# Shaping a minibinder against CyaY

The binder covers a face of β-strands and bordering loops on the iron-sulfur cluster assembly protein CyaY, where nonpolar and aromatic side chains lie among charged ones. Two helices of the 84-residue minibinder rest on this surface. All structures and binding outcomes here are computed predictions, with no measurements behind them.

Target sequence: MKINESDFNHLVDATLEWVENYLDERDVDIDYETSAGILTLEFENGSKLIINRQAPVSQLWLAARSGGFHFDYDDEQKQWRWDKDGTTFCHILNQVCLEQGAFSSSDIDFCQE

Starting binder: MTAKEKIIKEVRDQLEIFLLHIIDANNVQGDLQDFIAKGKTGNVEQLIKLITKLKIALGNVAASKKKVQEVLDRAIKVLKEAGN

Backbone model:
């Protein structure tokens, strides 16, 4: 199902804010910066990941050292899903943060709350 | 932080961002190549989507390359001044 551009942008903005709030509330060692609607995370080891949108294809985009992940919005379940296999954004974000930040799963779980 | 330390950090930051875009473009081109190799090109809508994603990824690489070049130029100037 295709969502209109305004709803897409609001959903992306809400997702970026949700990630920021999560990091603020959890006192984890991940710095972030949002500029021009692009959220960049920096891990203690200096590696980064980027969360952005790709409006021409209505996708949320996550660029990590392990690869680029593109998500379609599932309006029925209200979740962003990886376009390869349907894995949710929160699970993919957990995975890449563990890989780049050397955290245990008990330190970070974006799928909780 | 010294001017040298600041510009080295900026170089490292922009190279990391560039690397992320390179990796993304490689993934997207791989996806397109796999799609073609599996004989799926009759699904024109998905083919157009993959091509569009590759165009976007290449544009991101080009923009990031330009930013890296600007930072490297400034780094050379800063480092030459620090050597005096």
């Amino acid at each position: 199902m295709k969502i209109n551009e305004s709803d897409f942008n609001h959903l992306v903005d809400a997702t970026l804010e949700w990630v920021e709030n999560y990091l603020d509330e959890r006192d984890v060692d991940i710095d972030y910066e949002t500029s021009a609607g692009i959220l960049t995370l920096e891990f203690e080891n200096g590696s980064k990941l980027i969360i952005n949108r790709q409006a021409p294809v209505s996708q949320l985009w996550l660029a990590a050292r392990s690869g680029g992940f593109h998500f379609d919005y599932d309006d029925e379940q209200k979740q962003w899903r990886w376009d390869k296999d349907g894995t949710t954004f929160c699970h993919i974000l957990n995975q890449v943060c563990l890989e780049q930040g050397a955290f245990s799963s008990s330190d970070i779980d974006f799928c909780q709350e | 932080m010294t001017a040298k330390e600041k510009i080295i950090k900026e170089v490292r930051d922009q190279l990391e961002i560039f690397l992320l875009h390179i990796i993304d473009a490689n993934n997207v081109q791989g996806d397109l190549q796999d799609f073609i190799a599996k004989g799926k090109t009759g699904n024109v809508e998905q083919l157009i989507k993959l091509i569009t994603k590759l165009k976007i990824a290449l544009g991101n690489v080009a923009a990031s390359k330009k930013k890296v070049q600007e930072v490297l130029d400034r780094a050379i100037k800063v480092l030459k001044e620090a050597g005096n």

Each round mutates the parent, meaning the best design so far. Residues belong to the binder unless marked as the target's or CyaY's.

## Round 1: p.Asp31Asn/p.Ile56Val/p.Asn60Tyr

Q: Should p.Asp31Asn/p.Ile56Val/p.Asn60Tyr be avoided?

A: Yes, predicted binding drops, so the parent stays. In the parent, Asp31 on helix 1 forms a salt bridge with target Lys84. On helix 2, Ile56 rests against target Gln54 and Pro56, while Asn60 grazes target Gln54 and Trp61. The variant cannot be placed reliably, so the lost charge, shorter valine and bulky tyrosine all remain suspects.

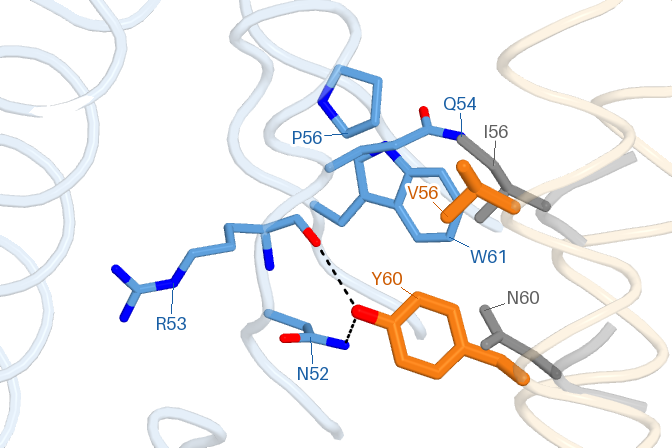
p.Asn60Tyr/p.Ile56Val near target Gln54, Pro56 and Trp61, with old side chains gray, new ones orange and target residues blue. Throughout, dashed lines are the polar contacts of just the one model drawn; the description keeps to bonds found in a majority of the models.

## Round 2: p.Leu19Arg/p.His21Tyr/p.Lys49Arg

Q: If p.Leu19Arg/p.His21Tyr/p.Lys49Arg were the only difference from the parent, would binding remain the same?

A: No, it is predicted to increase, and all three mutations carry forward. On helix 1, Arg19 lies against target Arg65 despite their like charges, and Tyr21 reaches target Ile50 as well as Trp61. On helix 2, Arg49 keeps lysine's salt bridge to target Asp72 and adds contact with target Val57. Broader packing may explain the gain, though no mutation earns individual credit.

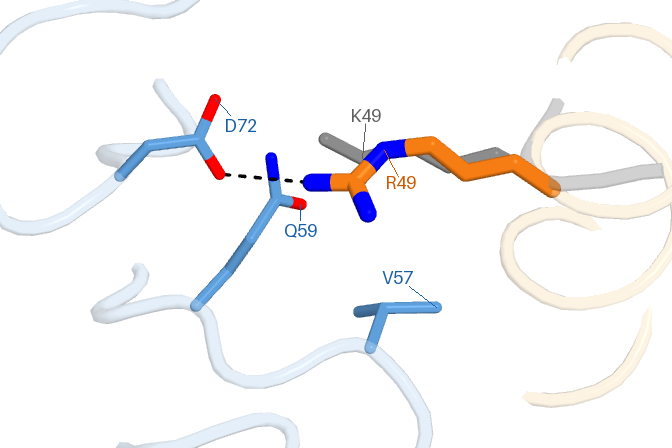
p.Lys49Arg with target Val57, Gln59 and Asp72.

## Round 3: p.Asn60Gln

Q: In terms of binding, is p.Asn60Gln an improvement or a regression?

A: Neither; it is modelled on par with the parent, which stays. The longer amide settles against target Trp61, which asparagine only brushes, but this contact apparently adds little.

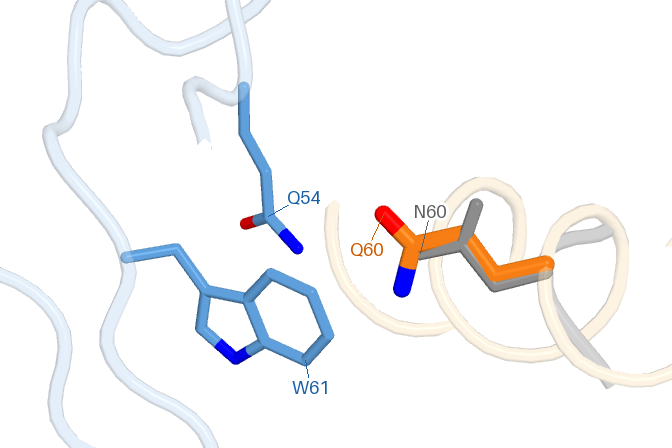
p.Asn60Gln with target Gln54 and Trp61.

## Round 4: p.Asn27Ser

Q: Consider p.Asn27Ser. Does it raise, lower or preserve binding?

A: It roughly preserves predicted binding and is not adopted. Asn27 on helix 1 hydrogen-bonds to the backbone of target Gly68, which the shorter serine scarcely reaches. This parent seems able to spare the bond.

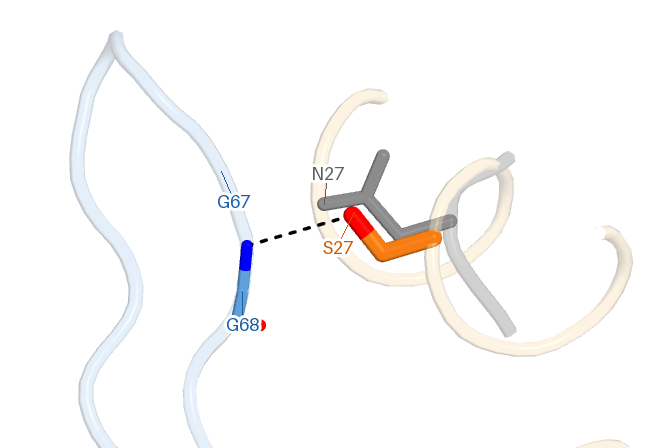
p.Asn27Ser with target Gly67 and Gly68.

## Round 5: p.Lys9Arg

Q: Should p.Lys9Arg be avoided?

A: Not necessarily; the prediction is neutral, and the parent stays. Early in helix 1, arginine turns a glancing contact with target Glu42 into a salt bridge. The cost of drawing both charges away from water may cancel the benefit.

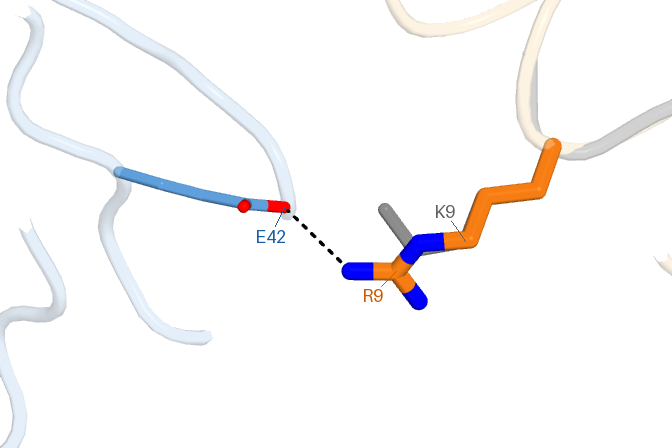
p.Lys9Arg with target Glu42.

## Round 6: p.Glu16Leu

Q: With p.Glu16Leu as the only change, would binding remain the same?

A: No, it is predicted to fall sharply, so Glu16 stays. This helix 1 glutamate lies along target Ser47 and Lys48, hydrogen-bonds to the latter's backbone and pairs with target Arg65. Leucine can make neither polar interaction and merely skims target Gly46. Leu20 also loses target Arg65 and Asn27 its hydrogen bond, suggesting that Glu16 helps seat the helix.

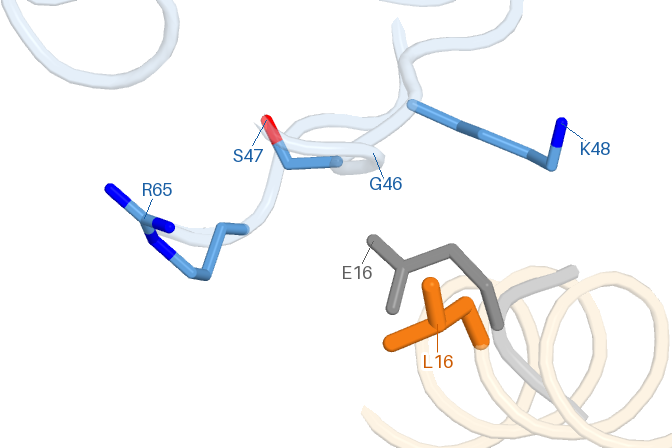
p.Glu16Leu with target Gly46, Ser47, Lys48 and Arg65.

## Round 7: p.Leu20Pro/p.Lys53Met

Q: Is p.Leu20Pro/p.Lys53Met an improvement or a regression over the parent?

A: An improvement in predicted binding, and both mutations are kept. On helix 1, Pro20 retains target Ile50, Ala63 and Ala64 but gives up target Lys48, Leu49 and Arg65. Asp13 and Glu16 also lose their polar links to target Lys48.

On helix 2, Met53 trades contact with target Val57 and a salt bridge to target Asp83 for contact with target Trp61, which Ile56 now reaches too. Flexible, nonpolar methionine suits aromatic rings, whereas proline tends to strain helices, but this pair cannot separate their effects.

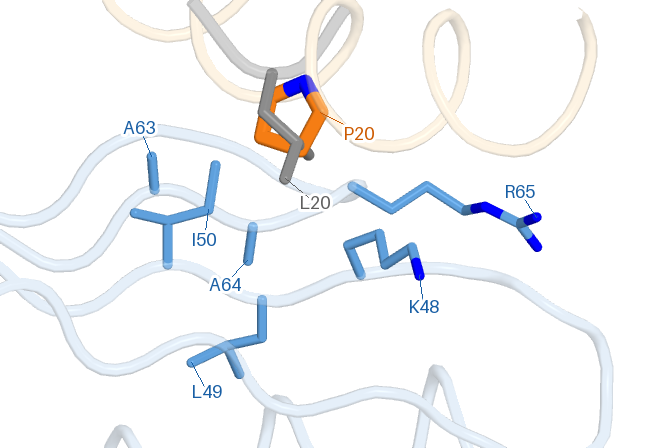
p.Leu20Pro with target Lys48, Ile50, Ala63, Ala64 and Arg65.

## Round 8: p.Arg12Gln/p.Pro20Leu/p.Met53Lys

Q: Consider p.Arg12Gln/p.Pro20Leu/p.Met53Lys. Does it raise, lower or preserve binding?

A: It lowers computed binding, so the parent stays. Neither residue at position 12 holds a lasting target contact. Leu20 recovers its wider footprint and Lys53 its salt bridge, but positions 53 and 56 both lose target Trp61. That loss may outweigh the gains, although no mutation is isolated.

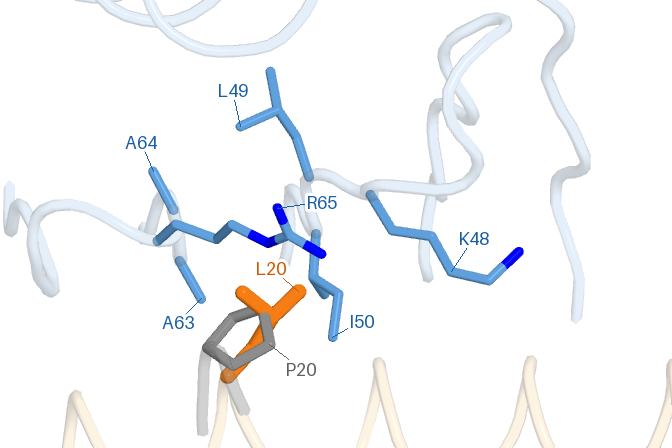
p.Pro20Leu with target Lys48, Leu49, Ile50 and Arg65.

## Round 9: p.Pro20Tyr/p.Ala57Ile

Q: Should p.Pro20Tyr/p.Ala57Ile be avoided?

A: Yes, modelled binding drops, and neither is kept. Tyr20 hydrogen-bonds to the backbone of target Lys48 but loses target Ile50, while Glu16 no longer nestles against target Gly46 and Lys48. Ile57 on helix 2 touches target Trp61, as alanine already does. Either larger side chain could be crowding the interface.

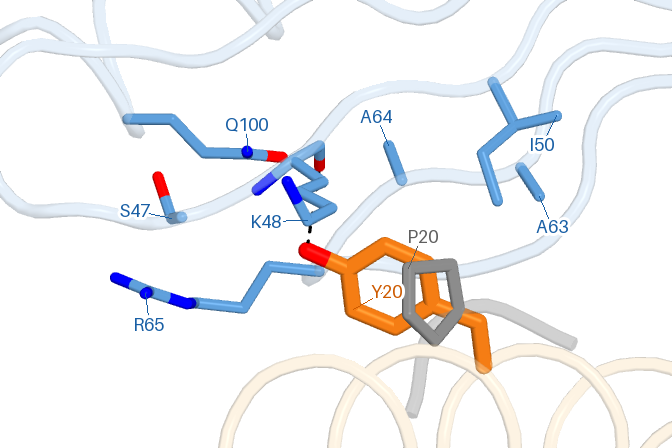
p.Pro20Tyr with target Lys48, Ile50, Ala63 and Arg65.

## Round 10: p.Asn27Ser

Q: If p.Asn27Ser were the only difference from the current parent, would binding remain the same?

A: No, a steep decrease is predicted, so Asn27 stays. Serine again loses the bond to target Gly68, and now only brushes target Lys84. Met53 and Ile56 part from target Trp61, although Tyr21 gains it. The mutation is neutral in round 4, so a binder carrying Pro20 and Met53 may depend more on this hydrogen bond.

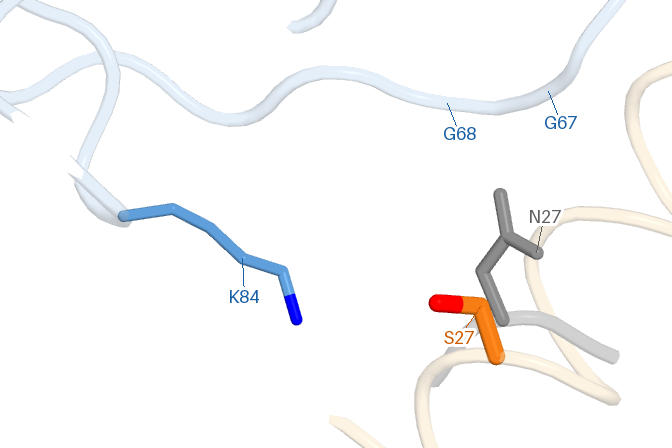
p.Asn27Ser with target Gly67, Gly68 and Lys84.

## Round 11: p.Asp24Asn

Q: For binding, is p.Asp24Asn an improvement or a regression?

A: A predicted improvement, making this the new parent. On helix 1, both residues touch target Trp61 and Gly68 and hydrogen-bond to target His70, so contacts do not explain the gain. A neutral amide may simply cost less to bury than a carboxylate.

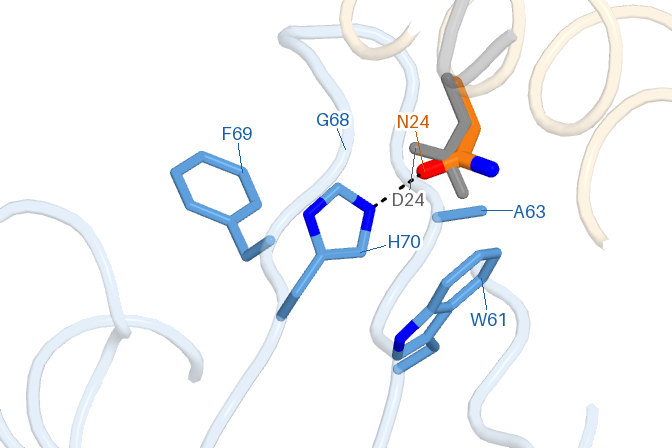
p.Asp24Asn with target Trp61, Gly68 and His70.

## Round 12: p.Ile17Val/p.Ile23Met/p.Asn60Asp

Q: Consider p.Ile17Val/p.Ile23Met/p.Asn60Asp. Does binding rise, fall or hold?

A: It falls in the model, and the parent stays. On helix 1, Val17 still meets target Lys48, while Met23 exchanges target Arg65 and Gly67 for target Ser66. New hydrogen bonds join Asp60 to target Gln54 and Arg19 to the backbone of target Arg65. Poorer packing or the added charge may outweigh them, but the cause is unresolved.

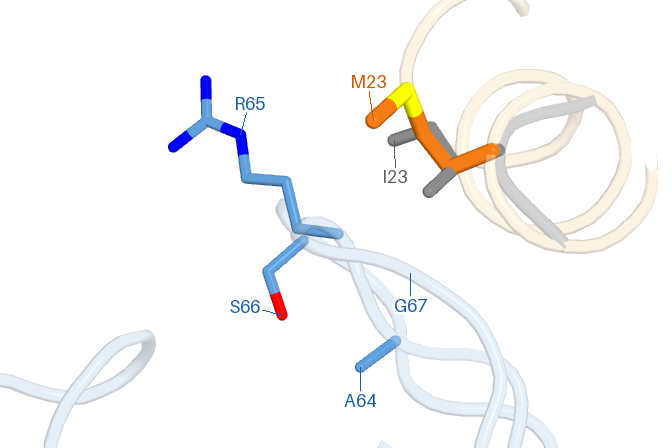
p.Ile23Met with target Arg65, Ser66 and Gly67.

## Round 13: p.Glu16Ser/p.Ile56Lys

Q: Should p.Glu16Ser/p.Ile56Lys be avoided?

A: Yes, predicted binding drops heavily, and both are discarded. No dependable bound structure emerges, so explanations are tentative. Serine may be too short to follow glutamate along target Gly46, Ser47 and Lys48. Lysine brings charge to where Ile56 covers target Gln54, Pro56, Val57 and Trp61, a largely nonpolar patch.

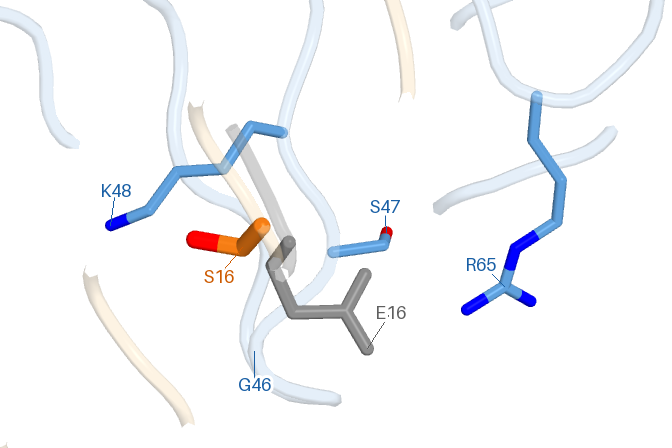
p.Glu16Ser laid onto the parent's pose, with target Gly46, Ser47, Lys48 and Arg65.

## Round 14: p.Glu16Asp

Q: If p.Glu16Asp were the only change, would binding remain the same?

A: No, it is expected to decrease, so glutamate stays. Aspartate keeps the charge and still meets target Gly46 and Lys48, but loses target Ser47. It is one carbon shorter, which suggests that reach matters here.

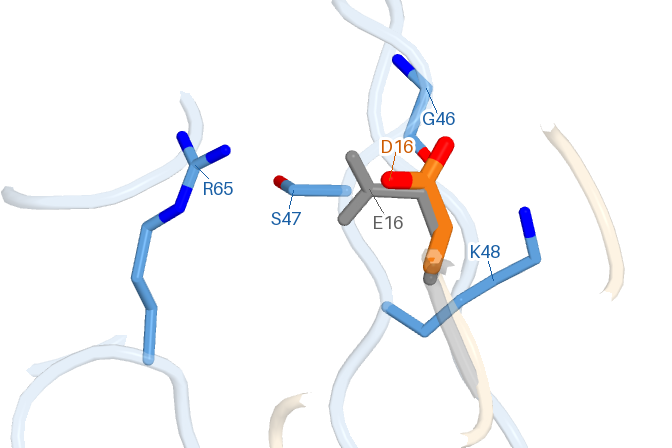
p.Glu16Asp with target Gly46, Ser47, Lys48 and Arg65.

## Round 15: p.Arg49Ile/p.Met53Lys

Q: Is p.Arg49Ile/p.Met53Lys an improvement or a regression?

A: A large regression in computed binding, so the parent stays. Arg49 bonds to the backbone of target Val57 and pairs with target Asp72, whereas isoleucine finds no stable partner. Lys53 keeps target Trp61 and His70, adding a hydrogen bond to the latter and a salt bridge to target Asp83. However, Glu16, Pro20 and Ala57 all shed contacts. Losing the arginine anchor and placing charge against aromatic rings could both contribute.

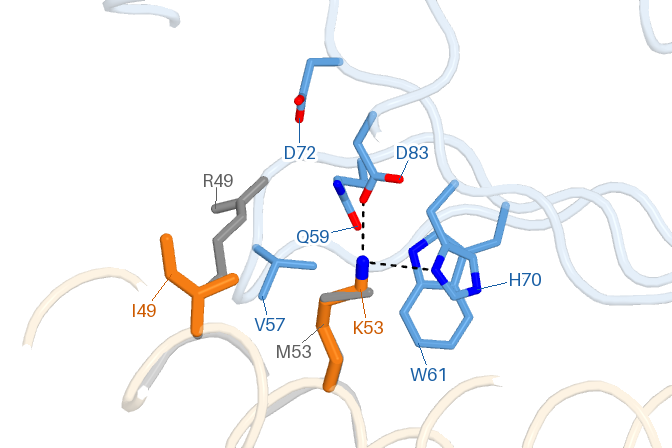
p.Met53Lys/p.Arg49Ile with target Val57, Trp61, His70, Asp72 and Asp83.

## Round 16: p.Pro20Leu

Q: Consider p.Pro20Leu alone. Does it raise, lower or preserve binding?

A: It raises predicted binding and is kept. Leucine adds target Lys48, Leu49 and Arg65 to proline's footprint. Asp13 regains its salt bridge to target Lys48, and Glu16 its bond to that residue's backbone. Fuller packing and a more regular helix probably help. In hindsight, this points to Met53 as the likely source of the gain in round 7.

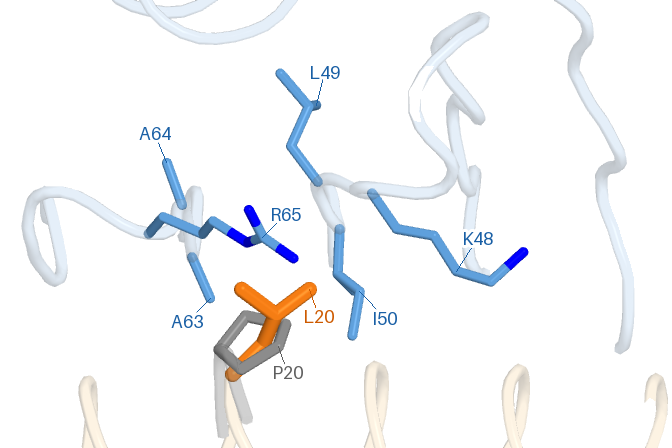
p.Pro20Leu with target Lys48, Leu49, Ile50 and Arg65.

## What CyaY wants from a binder

The best design comes from round 16 and carries p.Leu19Arg/p.His21Tyr/p.Asp24Asn/p.Lys49Arg/p.Lys53Met. It is predicted to bind far better than the start, and its interface is modelled with confidence.

Final binder: MTAKEKIIKEVRDQLEIFRLYIINANNVQGDLQDFIAKGKTGNVEQLIRLITMLKIALGNVAASKKKVQEVLDRAIKVLKEAGN

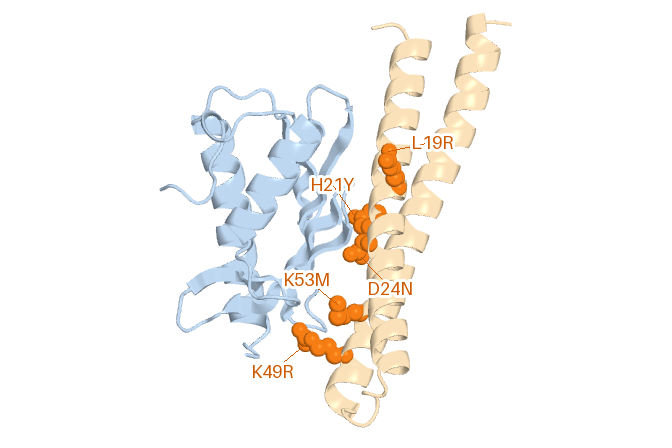
The final complex, with the target pale blue, the binder pale orange and side chains that differ from the start as orange spheres.

The predictions favor an uncharged center. Leu20 spreads over target Ile50, Ala63 and their neighbors, while nonpolar Met53, Ile56 and Ala57 gather around target Trp61. Beside them, position 24 does better with an amide than an acid facing target His70.

Around that center, they favor polar side chains with enough reach: Glu16 at target Ser47, Lys48 and Arg65, and Arg49 at target Val57 and Asp72. Arg19 and Tyr21 add packing, though their benefit is seen only together with Arg49. Asparagine is the safer choice at position 27, where its importance depends on the parent.

The predictions argue against shortening Glu16 or making it nonpolar, and against proline in place of Leu20. Less directly, combined mutations warn against tyrosine at 20, isoleucine at 49 and lysine at 53 or 56. Extra contacts at positions 9 and 60 bring no predicted gain in the variants tried.